Substitutions in a minibinder against Thoeris protein ThsB

The target is the Thoeris protein ThsB TIR-like domain-containing protein from Eudoraea sp.

Target sequence: MNLFVCFRSVDEYEGMQVINRLKASCNSSLVILEEAGQNLEWKKSVFDKISSAHFVVFLLGETTFKSEHIRWEYNKAVALNKTIIGIKLSGVSEASLLSLKEYSVFDNVDESLEHILTVVKPYAKIAI

Starting binder: MTEEEEDAFAELLKEAFRNDDYAGQLIRAIRRDTNPSKEELVRVLRKARALIPRIGPEEFAGRDDALDELRWLIEAYERQVEEERAARS

In silico complex, binder last:
């Protein structure tokens, strides 16, 4: 199982705490992206990582969806029909979450892990 | 596709490209009206990519970027189709 985690560099300190918790709990590859570059080659590399992901996870700070790069990543995840979830970071307002209102948004990483593990549980018998 | 159908599709593409998320808006519109297979989706995306060069650049800022991103999207879905076929073999 591959996770693609999107966050802004301004949220890096709290974001890395969440990412470390995800790494400790997920028995799968974790692909981390702090912020997208601007050139075509970099965009292609990010697109390929999103395309191979099973879950695309957005770490939601107050300014996350003010980033053109984060919006681009979100839009590619939607175009690829990926499973998208959000994890709230400290102090995020309800207005900052409106871009993800049709997806699951969790108050913390532990709730998101509960959801992730529940989604894969029907298929976990094959992995035993 | 007739010339009239191509013109109607070109107008849909111009509308999808008026925002930051032209590929996503196009995919959502297609899925809303139909429930296409991945193969059907690839065919529609190929048609979209073939029609974009016929749209005047004054009507379509970011046209070259759109062509690249549509190609990547087509390739991604083609890989998924091939993987699904291989898994069923």
């Amino acid at each position: 199982m591959n996770l693609f985690v999107c966050f802004r560099s301004v949220d890096e300190y709290e974001g890395m705490q969440v990412i470390n918790r995800l790494k400790a709990s997920c028995n799968s590859s974790l692909v981390i992206l702090e912020e997208a570059g601007q050139n075509l080659e970099w965009k292609k590399s990010v697109f390929d990582k999103i395309s191979s992901a099973h879950f695309v996870v957005f770490l939601l700070g107050e300014t996350t969806f003010k980033s053109e790069h984060i919006r681009w990543e979100y839009n590619k995840a939607v175009a690829l029909n990926k499973t998208i979830i959000g994890i709230k970071l400290s102090g995020v307002s309800e207005a900052s979450l409106l871009s993800l209102k049709e997806y699951s948004v969790f108050d913390n990483v532990d709730e998101s892990l509960e959801h992730i593990l529940t989604v894969v549980k029907p298929y976990a018998k094959i992995a035993i | 596709m007739t010339e009239e159908e191509e013109d109607a599709f070109a107008e849909l593409l111009k509308e999808a490209f008026r925002n930051d998320d032209y590929a996503g808006q196009l995919i959502r519109a297609i899925r809303r009206d139909t429930n296409p297979s991945k193969e059907e989706l690839v065919r529609v995306l190929r048609k979209a990519r073939a029609l974009i060069p016929r749209i005047g650049p004054e009507e379509f800022a970011g046209r070259d970027d759109a062509l690249d991103e549509l190609r990547w999207l087509i390739e991604a879905y083609e890989r998924q189709v091939e993987e699904e076929r291989a898994a069923r073999s």

Nothing here was measured; every structure and outcome is a computed prediction.

The first mutant had histidine in place of the binder's Arg31, glycine in place of Leu73 and phenylalanine in place of Tyr77. It was predicted to bind far worse than the start. Arg31 had rested against target Asn81, Leu73 had covered target Phe47, Ala79 and Leu80, and Tyr77 had hydrogen-bonded to the backbone of Ala79. The mutant could not be placed reliably, but losing both a hydrophobic side chain and a hydroxyl plausibly hurt. The start remained the working design.

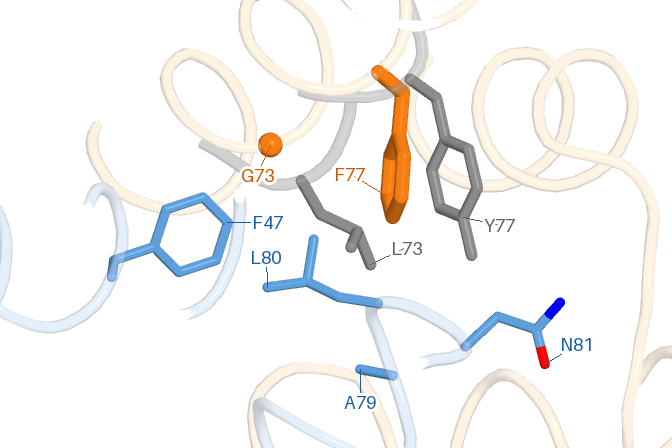
Glycine at 73 and phenylalanine at 77 near target Phe47, Ala79, Leu80 and Asn81, with old side chains gray, new ones orange and target residues blue. These views use one predicted model apiece and draw its polar contacts as dashes; the discussion ignores those that don't recur across predictions.

Glutamate in place of Asp65 matched the working design in predicted binding and was not kept. The longer acid reached target Lys43, where aspartate had no lasting contact. Exposed salt bridges often gain little over contact with water, which may explain the tie.

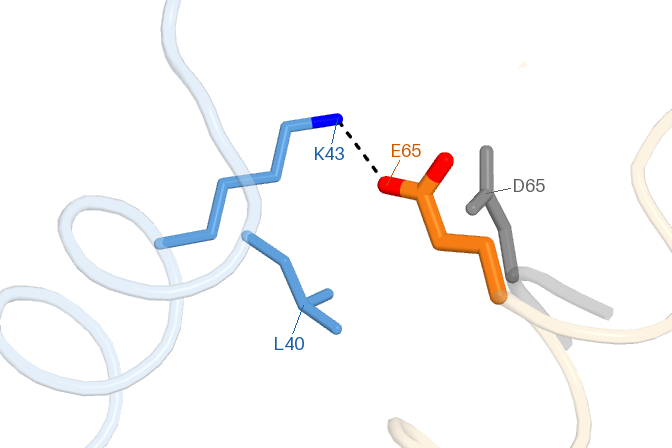
Glutamate at 65 with target Leu40 and Lys43.

Alanine in place of Gly24, lysine in place of Arg31 and glycine in place of Leu73 were together predicted to be detrimental. Ala24 leaned on target Asn75, and Lys31 hydrogen-bonded to target Asn81 and the Ala79 backbone, but Gly73 only grazed target Phe47. The lost hydrophobic cover may have outweighed those gains.

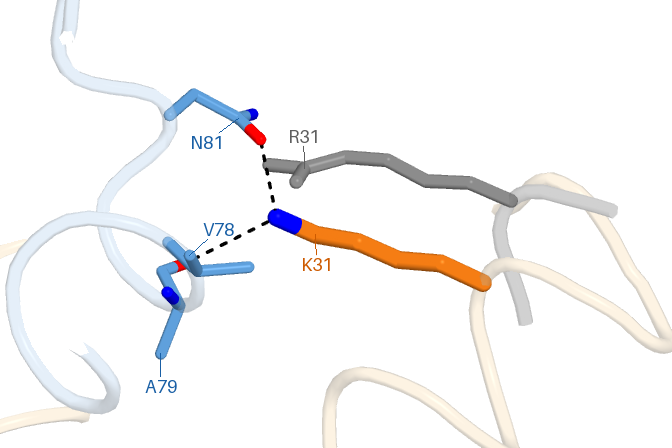
Lysine at 31 with target Val78, Ala79 and Asn81.

With asparagine in place of Asp20, the binder was expected to hold the target about as well, and the working design stood. This loop position lost its salt bridge to target Arg71 and found no replacement, so that pairing seemed dispensable.

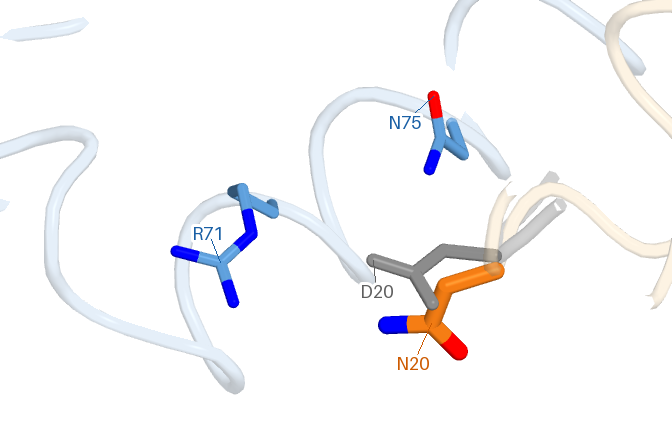
Asparagine at 20 with target Arg71 and Asn75.

Tyrosine in place of Asp20, with isoleucine in place of Asp68, outperformed the working design in prediction and replaced it. Tyr20 traded the Arg71 salt bridge for contact with target Trp72. Ile68, in helix 4, met target Leu40 as aspartate had, but with a better-matched hydrophobic side chain. Binder Asp21 now paired with Arg71, and binder Arg28 with target Glu102. Either substitution could have driven the gain.

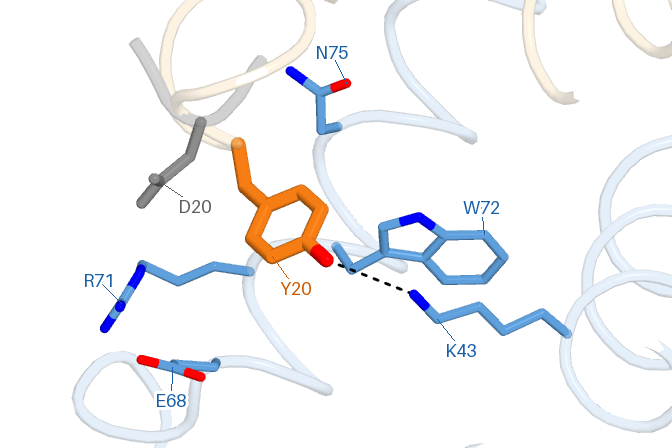
Tyrosine at 20 with target Lys43, Glu68, Arg71, Trp72 and Asn75.

Isoleucine in place of Gly24, valine in place of Gln25 and tyrosine in place of the binder's Trp72 were predicted to be severely detrimental, and gave no trustworthy complex. The tryptophan had spanned target Leu40, Lys43, Lys44 and Phe47, which a smaller ring might cover poorly. Gly24 and Gln25 had only brushed the target, though isoleucine at 24 could have crowded it.

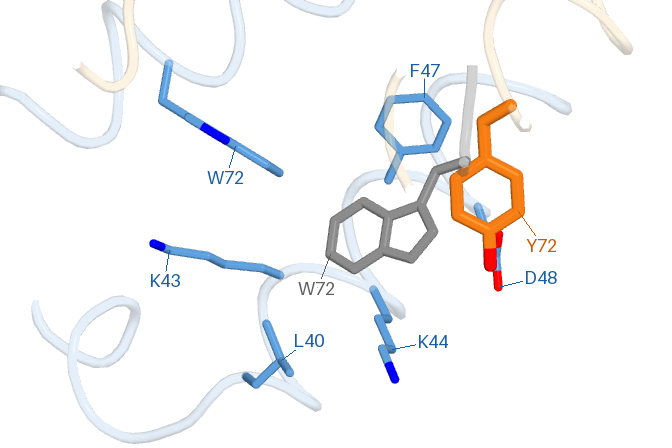
Tyrosine at binder position 72 with target Leu40, Lys43, Lys44, Phe47, Asp48 and Trp72.

The mutant with glutamate in place of Asp21 and glutamine in place of Leu73 was modelled as binding worse. Glu21 gave up target Arg71 and sat near target Glu68, a like charge. Gln73 still reached target Phe47 and Leu80 but lost Ala79. Repulsion and a polar group on a greasy patch were both plausible costs.

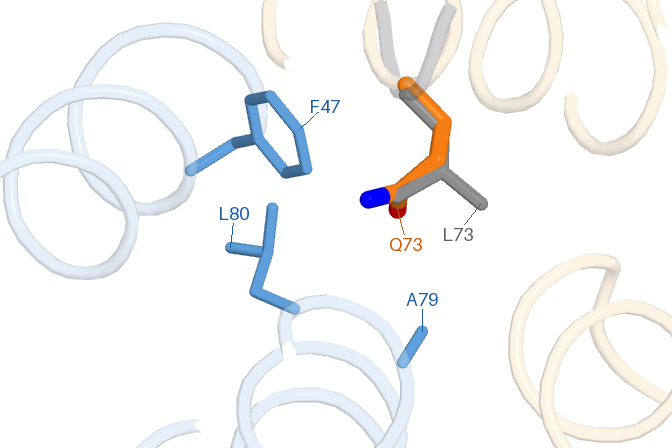
Glutamine at 73 with target Phe47, Ala79 and Leu80.

Serine in place of Ala23, with asparagine in place of Leu73, was computed to be level with the working design and was set aside. Ser23 lost alanine's faint contacts, and Asn73 kept only target Phe47. The binder shifted, losing the salt bridges from Asp21 and Arg28 while its Arg31 hydrogen-bonded to the backbone of target Val78 and Ala79. That may have compensated; evidently a polar residue at 73 could be tolerated.

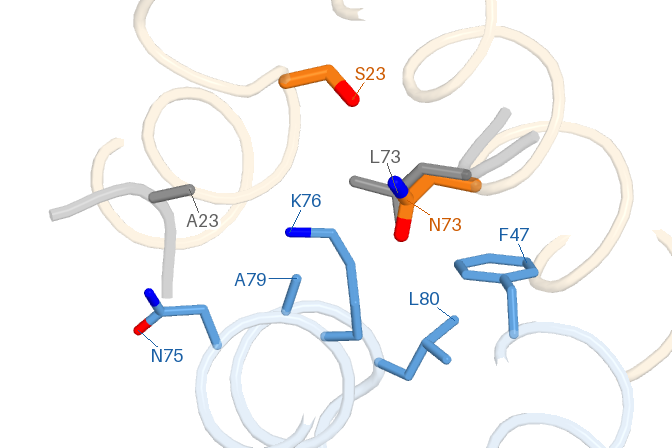
Asparagine at 73 and serine at 23 with target Phe47, Asn75, Lys76, Ala79 and Leu80.

Lysine in place of Arg28, phenylalanine in place of Leu73 and valine in place of Tyr77 were predicted to harm binding. Arg28, in helix 2, had engaged target Tyr74, Val78, Glu102 and Tyr103, whereas lysine merely skimmed Asn75. Val77 lost tyrosine's hold on target Ala79 and Leu80. Phe73 kept leucine's partners, making the other two substitutions likelier causes.

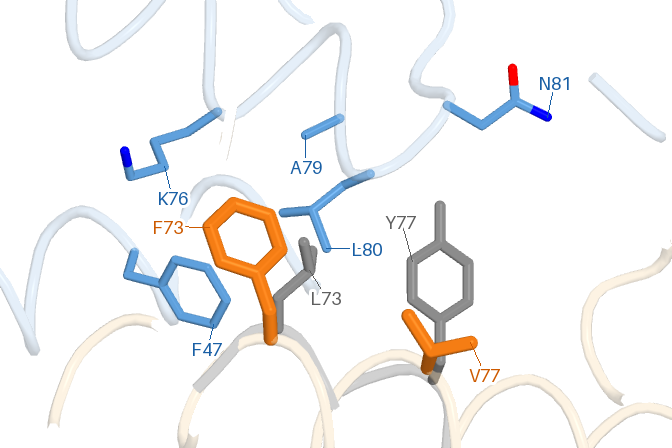
Phenylalanine at 73 and valine at 77 with target Phe47, Lys76, Ala79, Leu80 and Asn81.

Lysine in place of Arg79 left predicted binding about the same and was not adopted. Arginine had scarcely reached target Ser51, and lysine made no consistent contact, as expected of a peripheral position. The binder's Asp21 also lost target Arg71, and its Leu73 lost Phe47, without apparent cost.

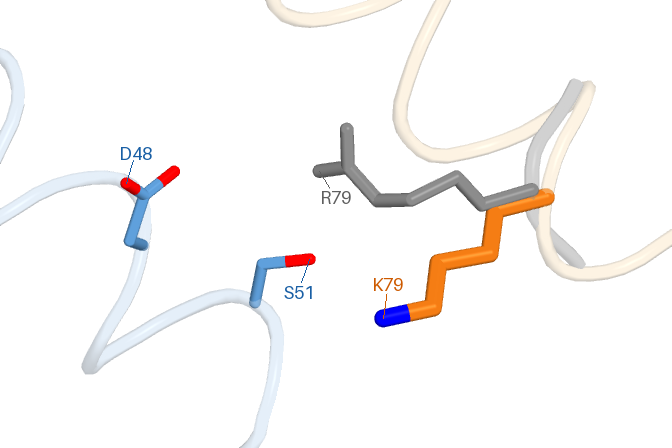
Lysine at 79 with target Asp48 and Ser51.

Asparagine in place of Asp21, proline in place of Glu69 and lysine in place of Tyr77 fell far below the working design in prediction. No dependable binding arrangement emerged. Glu69 had hydrogen-bonded to target Trp72 and paired with Lys76; proline could do neither and might have distorted helix 4. Asp21's charge and Tyr77's ring were gone too, so the cause stayed uncertain.

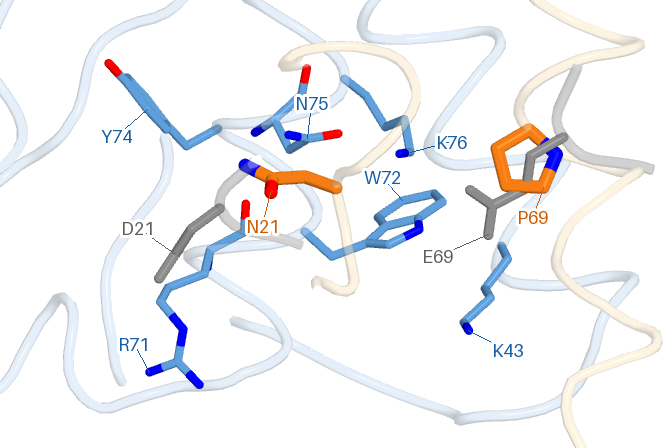
Asparagine at 21 and proline at 69, laid onto the earlier design's pose, with target Lys43, Arg71, Trp72, Tyr74, Asn75 and Lys76.

Valine in place of Asp21, isoleucine in place of Arg28 and leucine in place of Glu69 were predicted to be very damaging. The original residues had formed salt bridges with target Arg71, Glu102 and Lys76, respectively. Hydrophobic replacements could supply none of these, which may be why the mutant had no convincing position on the target.

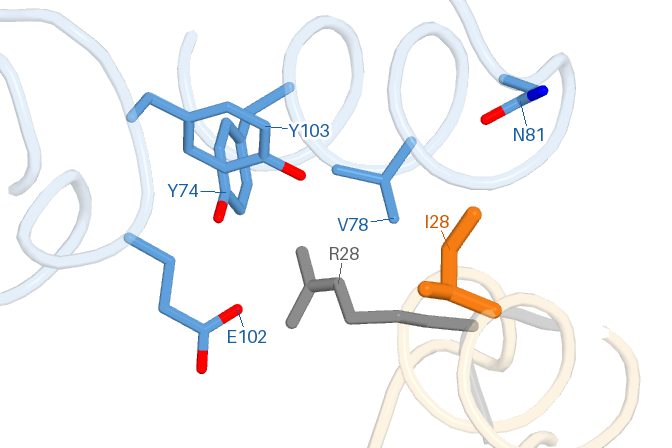
Isoleucine at 28 with target Tyr74, Val78, Asn81, Glu102 and Tyr103.

With asparagine in place of Ala23, predicted binding improved, and this became the working design. Asn23 only brushed target Asn75 and Lys76, as alanine had. However, the backbone of binder Gly24 gained a hydrogen bond to Asn75, and binder Arg31 bonded to the backbone of target Val78 and Ala79, while Asp21 lost Arg71. The benefit may have come indirectly, from how helix 2 was seated.

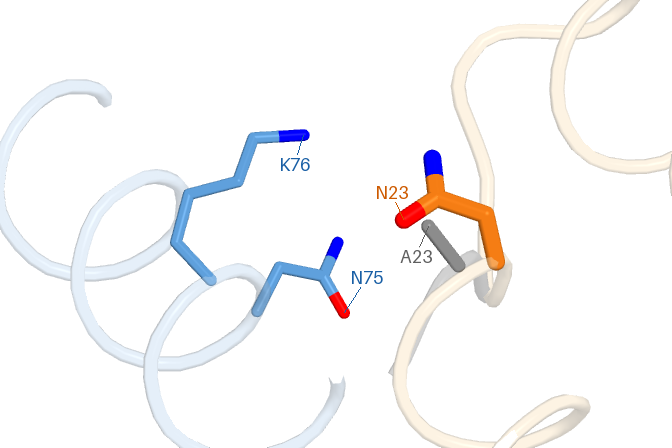
Asparagine at 23 with target Asn75 and Lys76.

Lysine in place of Tyr22 underperformed the working design in prediction. Tyrosine had only slight contact with target Asn75, and lysine had none that persisted. Elsewhere, binder Glu69 lost a salt bridge to target Lys43, while binder Asn23 and Arg28 gained hydrogen bonds. These contacts did not clearly explain the drop.

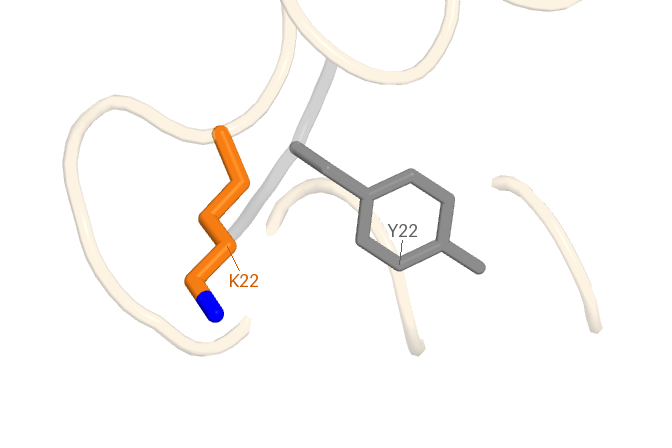
Lysine at 22, with no target residue close enough to be drawn.

Lysine in place of Gln25, aspartate in place of Pro57 and glutamate in place of Asp65 were predicted to be strongly detrimental. Lys25 lost glutamine's light contacts, loop position 57 stayed off the target, and Glu65 again reached target Lys43. The binder's Gly24 lost its bond to target Asn75, Arg28 to Glu102, and Arg31 to Ala79. Since Glu65 alone had been neutral earlier, suspicion fell on the other two.

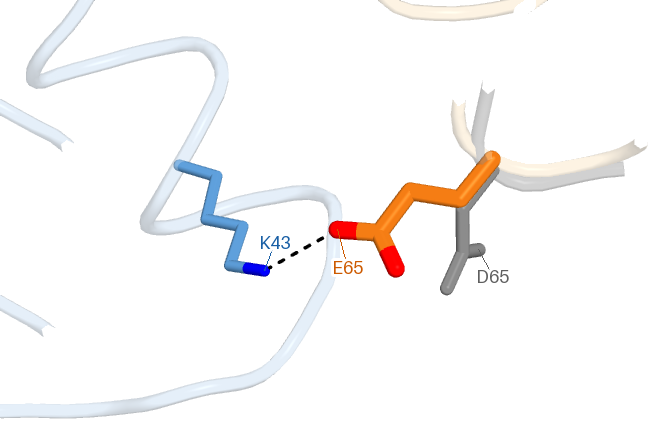
Glutamate at 65 with target Lys43.

The mutant with proline in place of Tyr20, leucine in place of Pro36 and isoleucine in place of Leu73 was expected to bind better, and it became the working design. Tyr20 by then had no stable contact, whereas the Pro20 backbone hydrogen-bonded to target Asn75, perhaps helped by a stiffer loop. Ile73 met target Phe47 instead of Ala79 and Leu80, and position 36 remained off the target. Binder Asp21 regained Arg71, while Arg31 lost its bonds to the target backbone. No substitution could be credited alone.

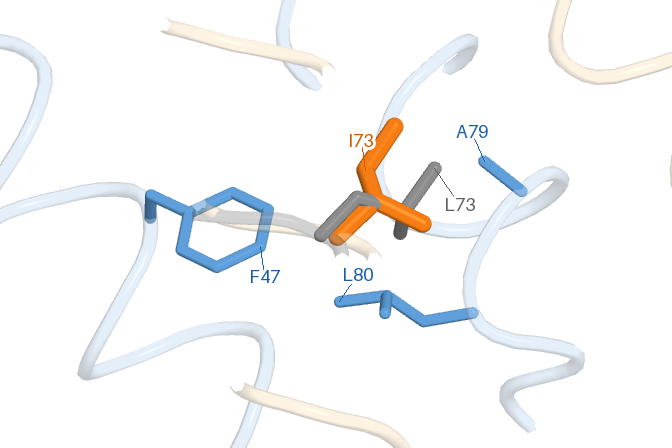
Isoleucine at 73 with target Phe47, Ala79 and Leu80.

That design, carrying Pro20, Asn23, Leu36, Ile68 and Ile73, was the best overall. It had a confidently modelled interface and was predicted to bind far better than the start.

Final binder: MTEEEEDAFAELLKEAFRNPDYNGQLIRAIRRDTNLSKEELVRVLRKARALIPRIGPEEFAGRDDALIELRWIIEAYERQVEEERAARS

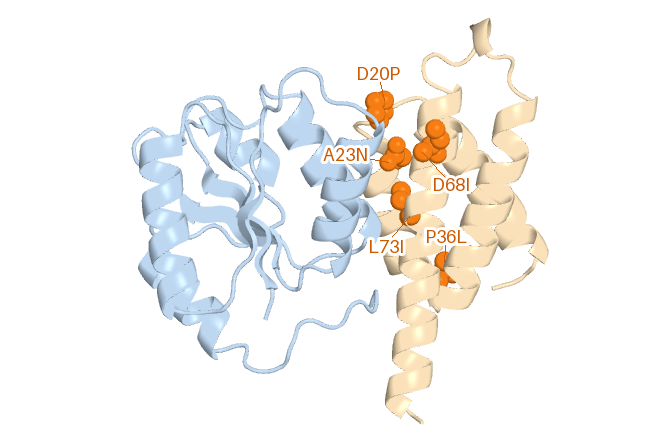
The whole final complex, with the target pale blue, the binder pale orange and side chains that differ from the start as orange spheres.

For this target, the predictions favor a largely hydrophobic face on binder helix 4: Ile68 against target Leu40, a broad ring at 72 across Leu40, Lys43, Lys44 and Phe47, and Ile73 and Ala76 against Phe47. Tyrosine suits 77, covering target Ala79 and Leu80 while bonding to the Ala79 backbone.

Around that face, they favor matched polar groups: binder Glu69 for target Lys43, Lys76 and Trp72, Asp21 for Arg71, and Arg28 for Glu102 and Tyr103. Target Asn75 takes hydrogen bonds from binder Asn23 and the backbones of Pro20 and Gly24, while binder Ile27 and Arg31 rest on target Ala79 and Asn81.

The predictions argue against lysine at binder position 22. They also disfavor glycine at 73, a smaller ring at 72, bulk at 24 and replacing Asp21, Arg28, Glu69 or Tyr77, although those warnings rest on combined substitutions. An extra salt bridge at the edge did not by itself improve predicted binding.